# Mutating an antibody Fv against a Halorubrum MarR family transcriptional regulator

Target, a MarR family transcriptional regulator from Halorubrum: MDRINKTDFKILEALADGERNIAANIALEIDANRGYINNRFSYLLSRDLVQRVGPKERSGLYQITEKGEVAVEHKQKYINDTVDNFESFVEDRLSEQTDSG

Starting Fv, numbered sequentially along each chain: VH: QVQLQESGPGLVKPSETLSLTCTVSGGSVSSDNLLWGWIRQPPGKGLEWIGSIFANGKAYYNPSLKSRVTISVDTSKNQFSLKMNSMTAADTAVYYCARVDYSSFDSGPGGPLGPFDYWGQGTLVTVSS VL: QSALTQPPSVSGAPGQRVAISCTGSSANISNFYAVHWYQQLPRTAPKLLIYGNNKRPSGVPDRFSGSQSGTSASLVITGLQPEDEADYFCQSLGDNDDEAVFGTGTKVTVL

Predicted starting complex, target first:
Amino acid sequence: MDRINKTDFKILEALADGERNIAANIALEIDANRGYINNRFSYLLSRDLVQRVGPKERSGLYQITEKGEVAVEHKQKYINDTVDNFESFVEDRLSEQTDSG
Amino acid sequence: QVQLQESGPGLVKPSETLSLTCTVSGGSVSSDNLLWGWIRQPPGKGLEWIGSIFANGKAYYNPSLKSRVTISVDTSKNQFSLKMNSMTAADTAVYYCARVDYSSFDSGPGGPLGPFDYWGQGTLVTVSS
Amino acid sequence: QSALTQPPSVSGAPGQRVAISCTGSSANISNFYAVHWYQQLPRTAPKLLIYGNNKRPSGVPDRFSGSQSGTSASLVITGLQPEDEADYFCQSLGDNDDEAVFGTGTKVTVL
């Protein structure tokens, strides 16, 4: 799915310093319901905008991915609808940065 | 199976306060992933969202009704309630309670105030002198 | 308050295709948030029909489909059946993301 909602951007921005965090802390920080935030983390994982980190999956630690960082960096293009396909734009920028193919 | 049932008076006098209760069975009102809502429908007309509440007491209200509406949760009775002050004939409607369950839906671009997956059968409230 | 605009009625013969539009502003229907659809059979409570623009809950036939583009959403019913005669409502967020808004409603008549 190529859509990123307002809550998704708030989550990504809260993770933008690259530090790992848990969903409960993010929910508190952005003043949102924890159940809804867990739903959004499932989505963000499926789009590779965040990733699970730590030695155990159940630790509940998340970190923004490089793709997520590119999405946040270009949020204004999404909001202003200034690119034809935002997900393709983000992937193109990510490919330029990694150049691994 | 989760079921929702509205209860309260069917007739309210003008200027009085409406009190409705939604009883939840087959599930818990206090689950972290659930949002509880009130929606009304005047006879022959469309749906109007009144407000919604989480079990922790965080509530959201339709701005046009906010000054006279209070929604609350009673976890010990597994219920949530609607109070609406200063009733008028324009408030005559079928009143529904409904649920959002964030754990039942795919991770999609949906917002925090929907979708409502289970509804009560509705209760008609008539405002008449 | 903002509103989601739907045609008051649409009609079709059994087996045909009908489409229902739901039009809002960028605040209501935008790149950020999805549209949900509810079916209300006569004298019954609404029932969730489509969520997240285009997803069907379990038990909803695949002849119901949804889409969203720009500030407009659409519900399409193919293979129209007599039991599809109902009112249909879209739902999204209002001008702020802490407000839910329903569409004006569309009556589907099966001829």
């Amino acid at each position: 799915m190529d859509r990123i909602n307002k809550t998704d951007f708030k989550i990504l921005e809260a993770l933008a310093d690259g530090e790992r965090n848990i969903a409960a802390n993010i929910a508190l920080e952005i003043d949102a319901n924890r159940g809804y935030i867990n739903n959004r983390f499932s989505y963000l994982l499926s789009r590779d905008l965040v990733q699970r980190v730590g030695p155990k999956e159940r630790s509940g630690l998340y970190q923004i991915t490089e793709k997520g960082e590119v999405a946040v960096e270009h949020k204004q293009k999404y909001i202003n609808d200034t690119v034809d396909n935002f997900e393709s734009f983000v992937e193109d920028r990510l490919s330029e940065q990694t150049d691994s193919g | 199976q989760v079921q929702l049932q509205e209860s309260g008076p069917g007739l309210v006098k003008p200027s009085e306060t409406l009190s409705l209760t939604c009883t939840v069975s087959g599930g818990s009102v206090s689950s972290d992933n659930l949002l509880w809502g009130w929606i009304r429908q005047p006879p022959g007309k469309g749906l109007e969202w009144i407000g919604s509440i989480f079990a922790n007491g965080k509530a959201y209200y339709n701005p046009s009704l906010k000054s006279r509406v209070t929604i609350s949760v009673d976890t010990s009775k597994n219920q949530f309630s609607l109070k609406m002050n200063s009733m008028t004939a324009a408030d005559t409607a079928v009143y529904y309670c409904a649920r959002v369950d964030y754990s039942s839906f795919d991770s999609g671009p949906g917002g925090p105030l929907g979708p409502f997956d289970y509804w009560g059968q509705g209760t008609l409230v008539t405002v008449s002198s | 308050q903002s509103a989601l605009t739907q045609p008051p009625s649409v009609s079709g013969a059994p087996g045909q295709r009908v489409a229902i539009s739901c039009t809002g502003s960028s605040a209501n229907i935008s790149n950020f948030y999805a549209v949900h659809w509810y079916q209300q059979l006569p004298r019954t409570a609404p029932k969730l029909l489509i969520y997240g623009n285009n997803k069907r809950p379990s038990g909803v036939p695949d002849r119901f489909s949804g889409s969203q583009s720009g500030t407009s959403a659409s519900l399409v019913i193919t293979g129209l059946q007599p039991e599809d005669e109902a009112d249909y409502f879209c739902q999204s967020l209002g001008d702020n993301d802490d407000e839910a808004v329903f569409g004006t409603g569309t009556k589907v008549t099966v001829l």

All structures and outcomes here are computed predictions, and none has been checked by experiment.

## Step 1

In CDR-H3, VH Ser107 rests against target Tyr43, and the backbone of VH Gly108 hydrogen-bonds to target Arg40. Are VH S107H and G108L likely to strengthen binding?

Yes, likely, and this becomes the working design. His107 keeps the Tyr43 contact and hydrogen-bonds to target Ser42, while the Leu108 backbone bonds to target Asn39 as well as Arg40. Broader coverage of this helix may explain the gain.

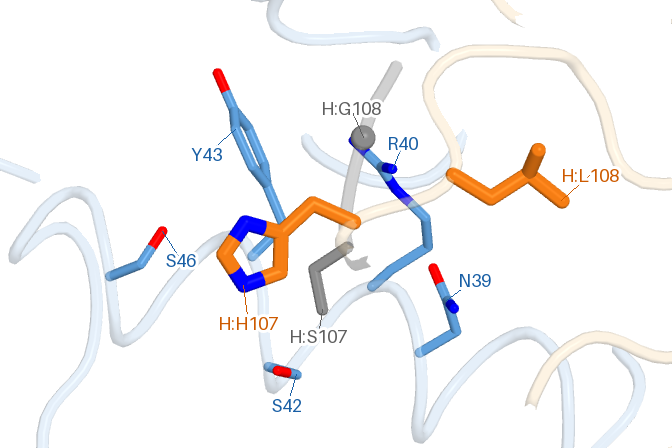
VH S107H and G108L by target Asn39, Arg40, Ser42 and Tyr43, with old side chains gray, new ones orange and target residues blue. Each close-up shows one of several predicted models, with close polar atoms joined by dashes; a bond that most other predictions lack is treated as absent in the text.

## Step 2

VH Tyr102 lies against target Gly35 and Tyr36, and both it and VH Phe105 make backbone hydrogen bonds to target Asn39. VH Pro112 also touches Tyr36. Do VH Y102M, F105T and P112W damage the interface?

Yes, predicted binding suffers badly, and the mutations are dropped. No reliable complex emerges. Losing two aromatic rings while adding a bulky tryptophan may disrupt CDR-H3.

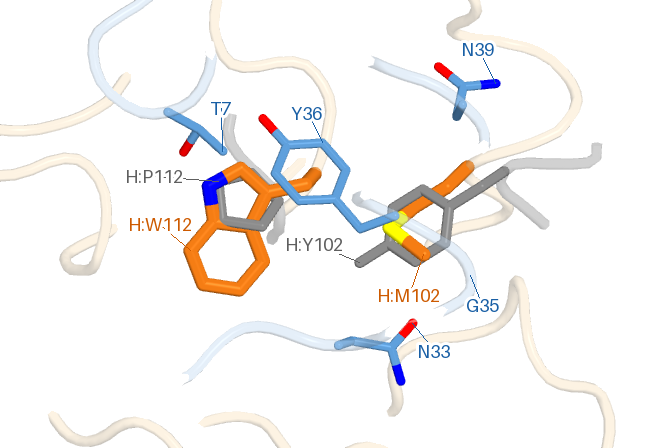
VH Y102M and P112W near target Gly35, Tyr36 and Asn39.

## Step 3

VH Asp32 in CDR-H1 grazes target residues 33 to 35, VH Tyr102 covers Gly35 and Tyr36, and the VH Gly110 backbone bonds to Tyr36. Do VH D32K, Y102L and G110Q improve complementarity?

No, modelled binding worsens sharply, and the working design stays. The placement is too uncertain to read contacts from. Leucine may be a poor substitute for the flat ring, though the charge reversal or lost glycine could also be responsible.

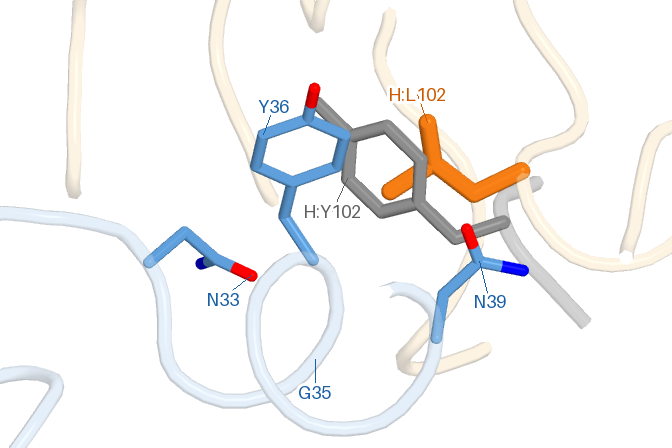
VH Y102L near target Asn33, Gly35, Tyr36 and Asn39.

## Step 4

VH Pro112 touches target Tyr36. VL Asn31 in CDR-L1 hydrogen-bonds to target Arg3, Tyr78 and Asp81, while VL Asn53 in CDR-L2 only brushes Arg3. Will the variant with VH P112M, VL N31H and VL N53V bind worse?

No, it is predicted to bind better, and all three are kept. Met112 stays against Tyr36, and Val53 remains peripheral. His31 keeps the Tyr78 bonds and packs against Tyr78 and Asp81. Several hydrogen bonds disappear, so better packing may be the source of the gain.

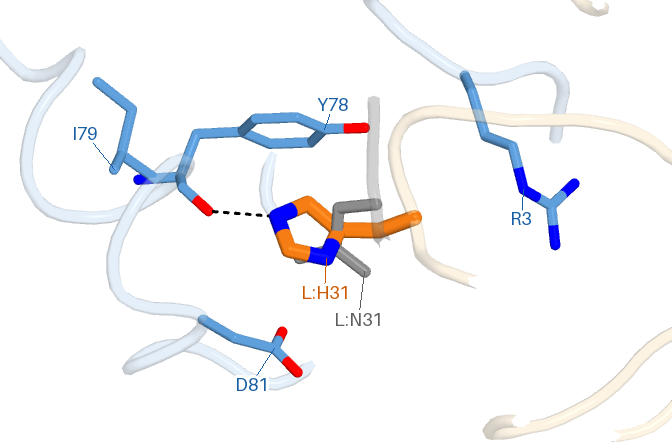
VL N31H beside target Arg3, Tyr78, Ile79 and Asp81.

## Step 5

VH Tyr102 still covers target Gly35 and Tyr36, while VL Tyr33 lightly touches target Arg3 and Lys6. Is the variant with VH Y102K and VL Y33L predicted to be the better binder?

No, it is predicted far worse and is discarded. It finds no dependable binding position. A flexible, charged lysine probably cannot replace a ring lying against the helix, though Y33L may contribute.

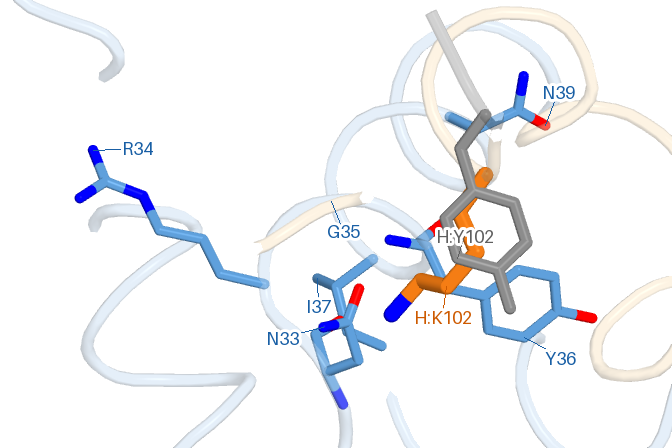
VH Y102K, laid onto the earlier design's pose, near target Gly35, Tyr36 and Asn39.

## Step 6

VH His107 sits against target Ser42 and Tyr43. VH Asp117 and VL Asn96 have no lasting target contact. Briefly, what do VH H107S, VH D117Q and VL N96D do to binding?

They improve it in the prediction and are carried forward. Ser107 hydrogen-bonds to target Arg40, and the backbones of VH Leu108 and Pro109 gain bonds to target Tyr36 and Asn5. The other two positions still make no steady contact. The loop may settle better, and the histidine from step 1 appears dispensable.

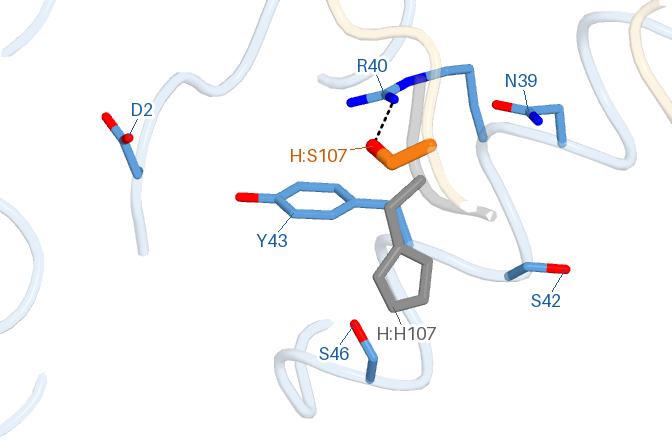
VH H107S near target Arg40, Ser42 and Tyr43.

## Step 7

The VH Pro109 backbone bonds to target Asn5, while VH Leu34 and VL Leu93 make no steady target contact. Are VH L34S, VH P109Y and VL L93E likely to strengthen binding?

Yes, likely, and they join the working design. Tyr109 packs against target Tyr43, as VH Leu108 now does too. VH Asp32 and Met112 gain backbone bonds to target Gly35 and Tyr36, while a few other contacts fade. Burying Tyr43 is a plausible benefit, although Ser34 and Glu93 could act indirectly.

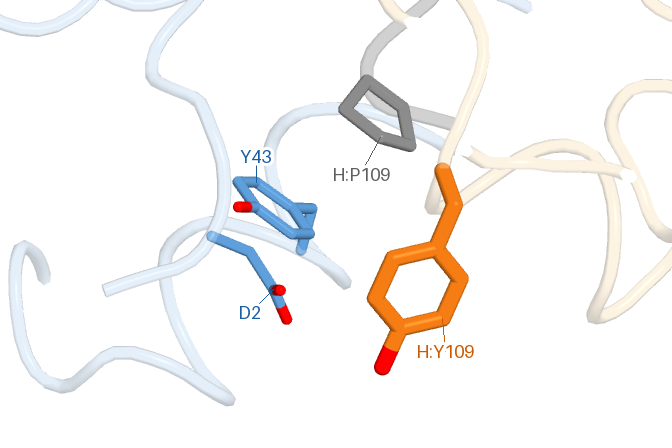
VH P109Y near target Asp2 and Tyr43, with the old binder laid onto the new pose.

## Step 8

VH Tyr109 leans on target Tyr43. VL Phe32 nestles among target Asn5, Lys6, Phe9, Tyr78 and Ile79, and VL Tyr33 touches Asn5. Do VH Y109N, VL F32A and VL Y33N damage the interface?

Yes, binding likely suffers, so they are left out. Asn109 loses steady contact, Ala32 no longer reaches Phe9 or Ile79, and VL Asn33 shifts to Lys6. New backbone hydrogen bonds apparently cannot make up for three missing rings.

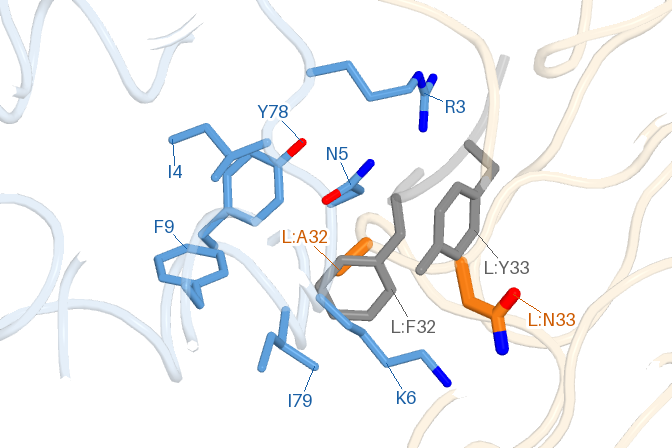
VL F32A and Y33N among target Asn5, Lys6, Phe9, Tyr78 and Ile79.

## Step 9

VH Tyr109 and Met112 pack against target Tyr43 and Tyr36, respectively, and VL His31 against target Tyr78 and Ile79. Do the reversions VH Y109P, VH M112P and VL H31N improve complementarity?

No, computed binding worsens greatly, and the working design stands. Pro109 and VH Leu108 both lose Tyr43. Pro112, which has no amide hydrogen, loses the backbone bond to Tyr36. Asn31 gives up Ile79 while bonding to target Arg3 and Asp81. The lost packing probably outweighs these polar gains.

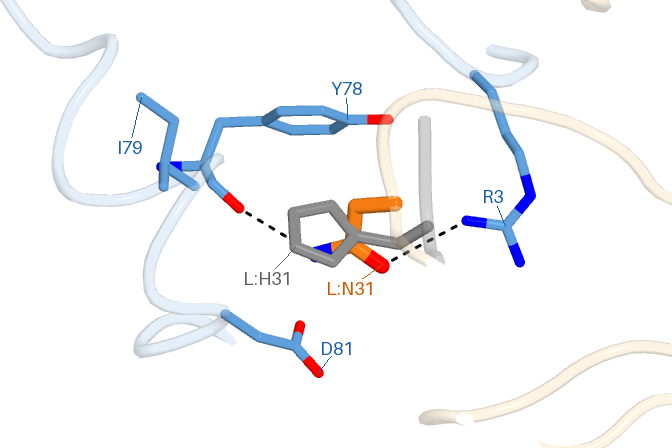
VL H31N beside target Arg3, Tyr78, Ile79 and Asp81.

## Step 10

VH Leu108 bonds through its backbone to target Arg40 and shares target Tyr43 with VH Tyr109. VH Gly111 skims target Asn5 and Tyr36. Will the VH L108I, Y109R and G111A variant bind worse?

Yes, it is predicted to be much worse and is set aside. Ile108 keeps Tyr43 but loses the Arg40 bond, Arg109 trades Tyr43 for a salt bridge with target Asp2, and Ala111 adds no contact. That bridge seems a poor exchange for aromatic packing, and the other two mutations may constrain the loop.

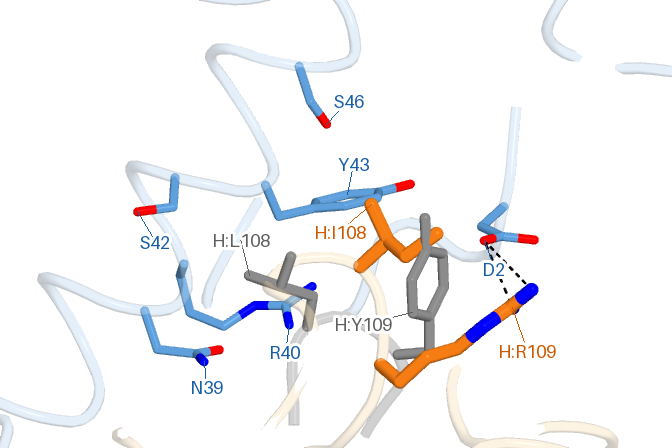
VH L108I and Y109R near target Asp2, Arg40 and Tyr43.

## Step 11

VH Tyr102 covers target Gly35 and Tyr36, VL Tyr33 touches target Asn5, and VL Val53 grazes target Arg3. Is the variant with VH Y102N, VL Y33N and VL V53N predicted to be the better binder?

No, it is predicted far worse and is not kept. Asn102 retains Tyr36 and the backbone bond to target Asn39 but loses Gly35. Both VL asparagines only brush Arg3. Since glycine leaves the helix surface open, a broad ring may suit it best.

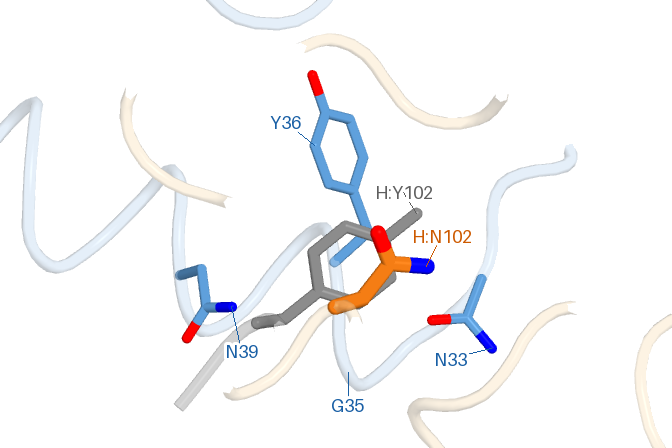
VH Y102N near target Gly35, Tyr36 and Asn39.

## Step 12

VH Gly111 skims target Asn5 and Tyr36, VH Met112 packs against and bonds to Tyr36, and VL Asp95 in CDR-L3 forms a salt bridge with target Lys6. Briefly, how do VH G111L, VH M112L and VL D95Q affect binding?

They impair it severely in the prediction and are dropped. No trustworthy complex forms. Crowding at position 111 and the loss of the charge facing Lys6 are both possible causes.

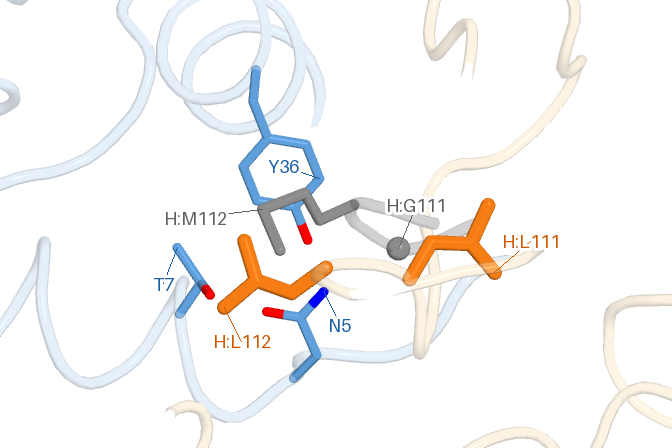
VH G111L and M112L near target Asn5, Thr7 and Tyr36.

## Step 13

VH Ser104 and VL Asp96 lightly touch target Asn39 and Lys6, respectively, while VH Leu108 engages target Arg40 and Tyr43. Are VH S104G, VH L108G and VL D96V likely to strengthen binding?

No, they probably weaken it, and the working design is unchanged. Val96 gains a backbone bond to Lys6, but Gly104 loses contact and Gly108 only grazes the helix. Two added glycines may loosen the loop, besides removing the leucine's packing.

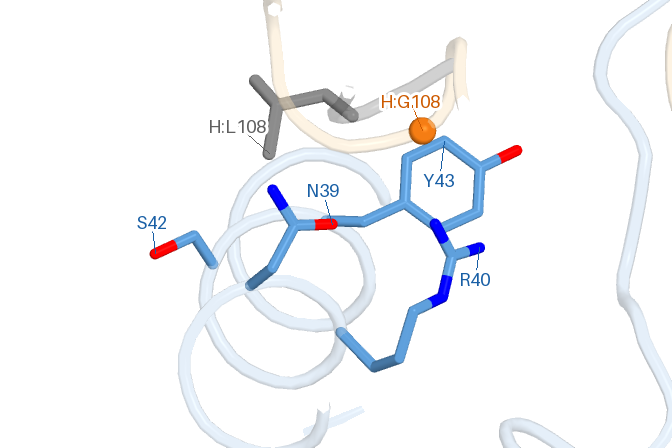
VH L108G near target Asn39, Arg40 and Tyr43.

## Step 14

VH Leu108 holds target Arg40 and Tyr43, VL Asp95 pairs with target Lys6, and VL Asp96 brushes that lysine. Do VH L108V, VL D95G and VL D96G damage the interface?

Yes, binding likely suffers, so these are also left out. Val108, like isoleucine, keeps Tyr43 but loses the Arg40 bond, perhaps because branching near the backbone alters the loop. Gly95 keeps a backbone bond to Lys6 without the salt bridge, and Gly96 stays marginal.

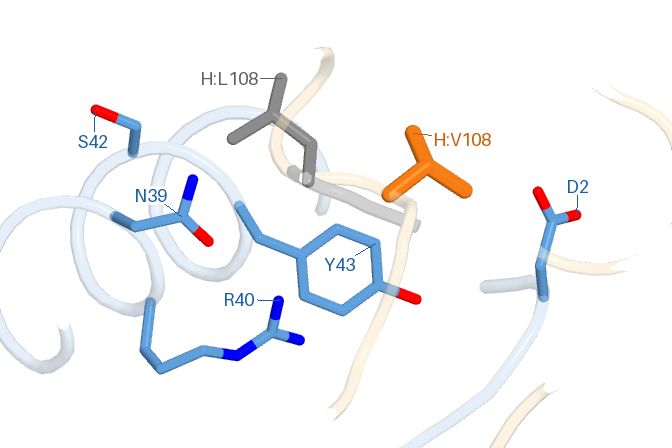
VH L108V near target Asn39, Arg40 and Tyr43.

## What does this target want from a binder?

The best design comes from step 7 and is predicted to bind far better than the start, with a confidently modelled interface. It carries VH L34S, G108L, P109Y, P112M and D117Q, and VL N31H, N53V, L93E and N96D.

Final sequence: VH: QVQLQESGPGLVKPSETLSLTCTVSGGSVSSDNSLWGWIRQPPGKGLEWIGSIFANGKAYYNPSLKSRVTISVDTSKNQFSLKMNSMTAADTAVYYCARVDYSSFDSLYGGMLGPFQYWGQGTLVTVSS VL: QSALTQPPSVSGAPGQRVAISCTGSSANISHFYAVHWYQQLPRTAPKLLIYGVNKRPSGVPDRFSGSQSGTSASLVITGLQPEDEADYFCQSEGDDDDEAVFGTGTKVTVL

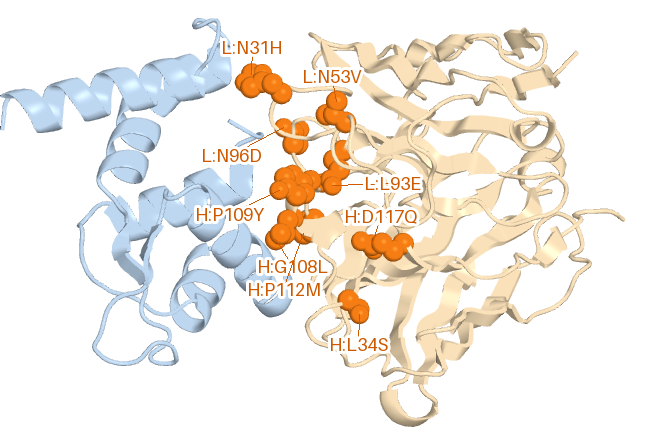
The final complex, with the target pale blue, the binder pale orange and side chains that differ from the start as orange spheres.

Mutations always came in groups, so each position's role is an inference. Along the target helix from Gly35 to Tyr43, the predictions favor aromatic and hydrophobic side chains: VH Tyr102 over Gly35 and Tyr36, VH Met112 against Tyr36, and VH Leu108 and Tyr109 on Tyr43. On the neighboring patch they favor rings, with VL Phe32 reaching target Phe9 and joining VL His31 against target Tyr78 and Ile79.

Complementary charges complete the modelled interface: VL Asp95 with target Lys6, VL Lys55 with target Asp2, and VH Lys58 with target Asp31. Of these, only Asp95 was varied.

The predictions disfavor replacing VH Tyr102, which accompanied a large loss every time. They also argue against glycine or beta-branched residues at VH 108, larger residues in place of VH Gly110 and Gly111, and giving up aromatic packing for extra polar contacts.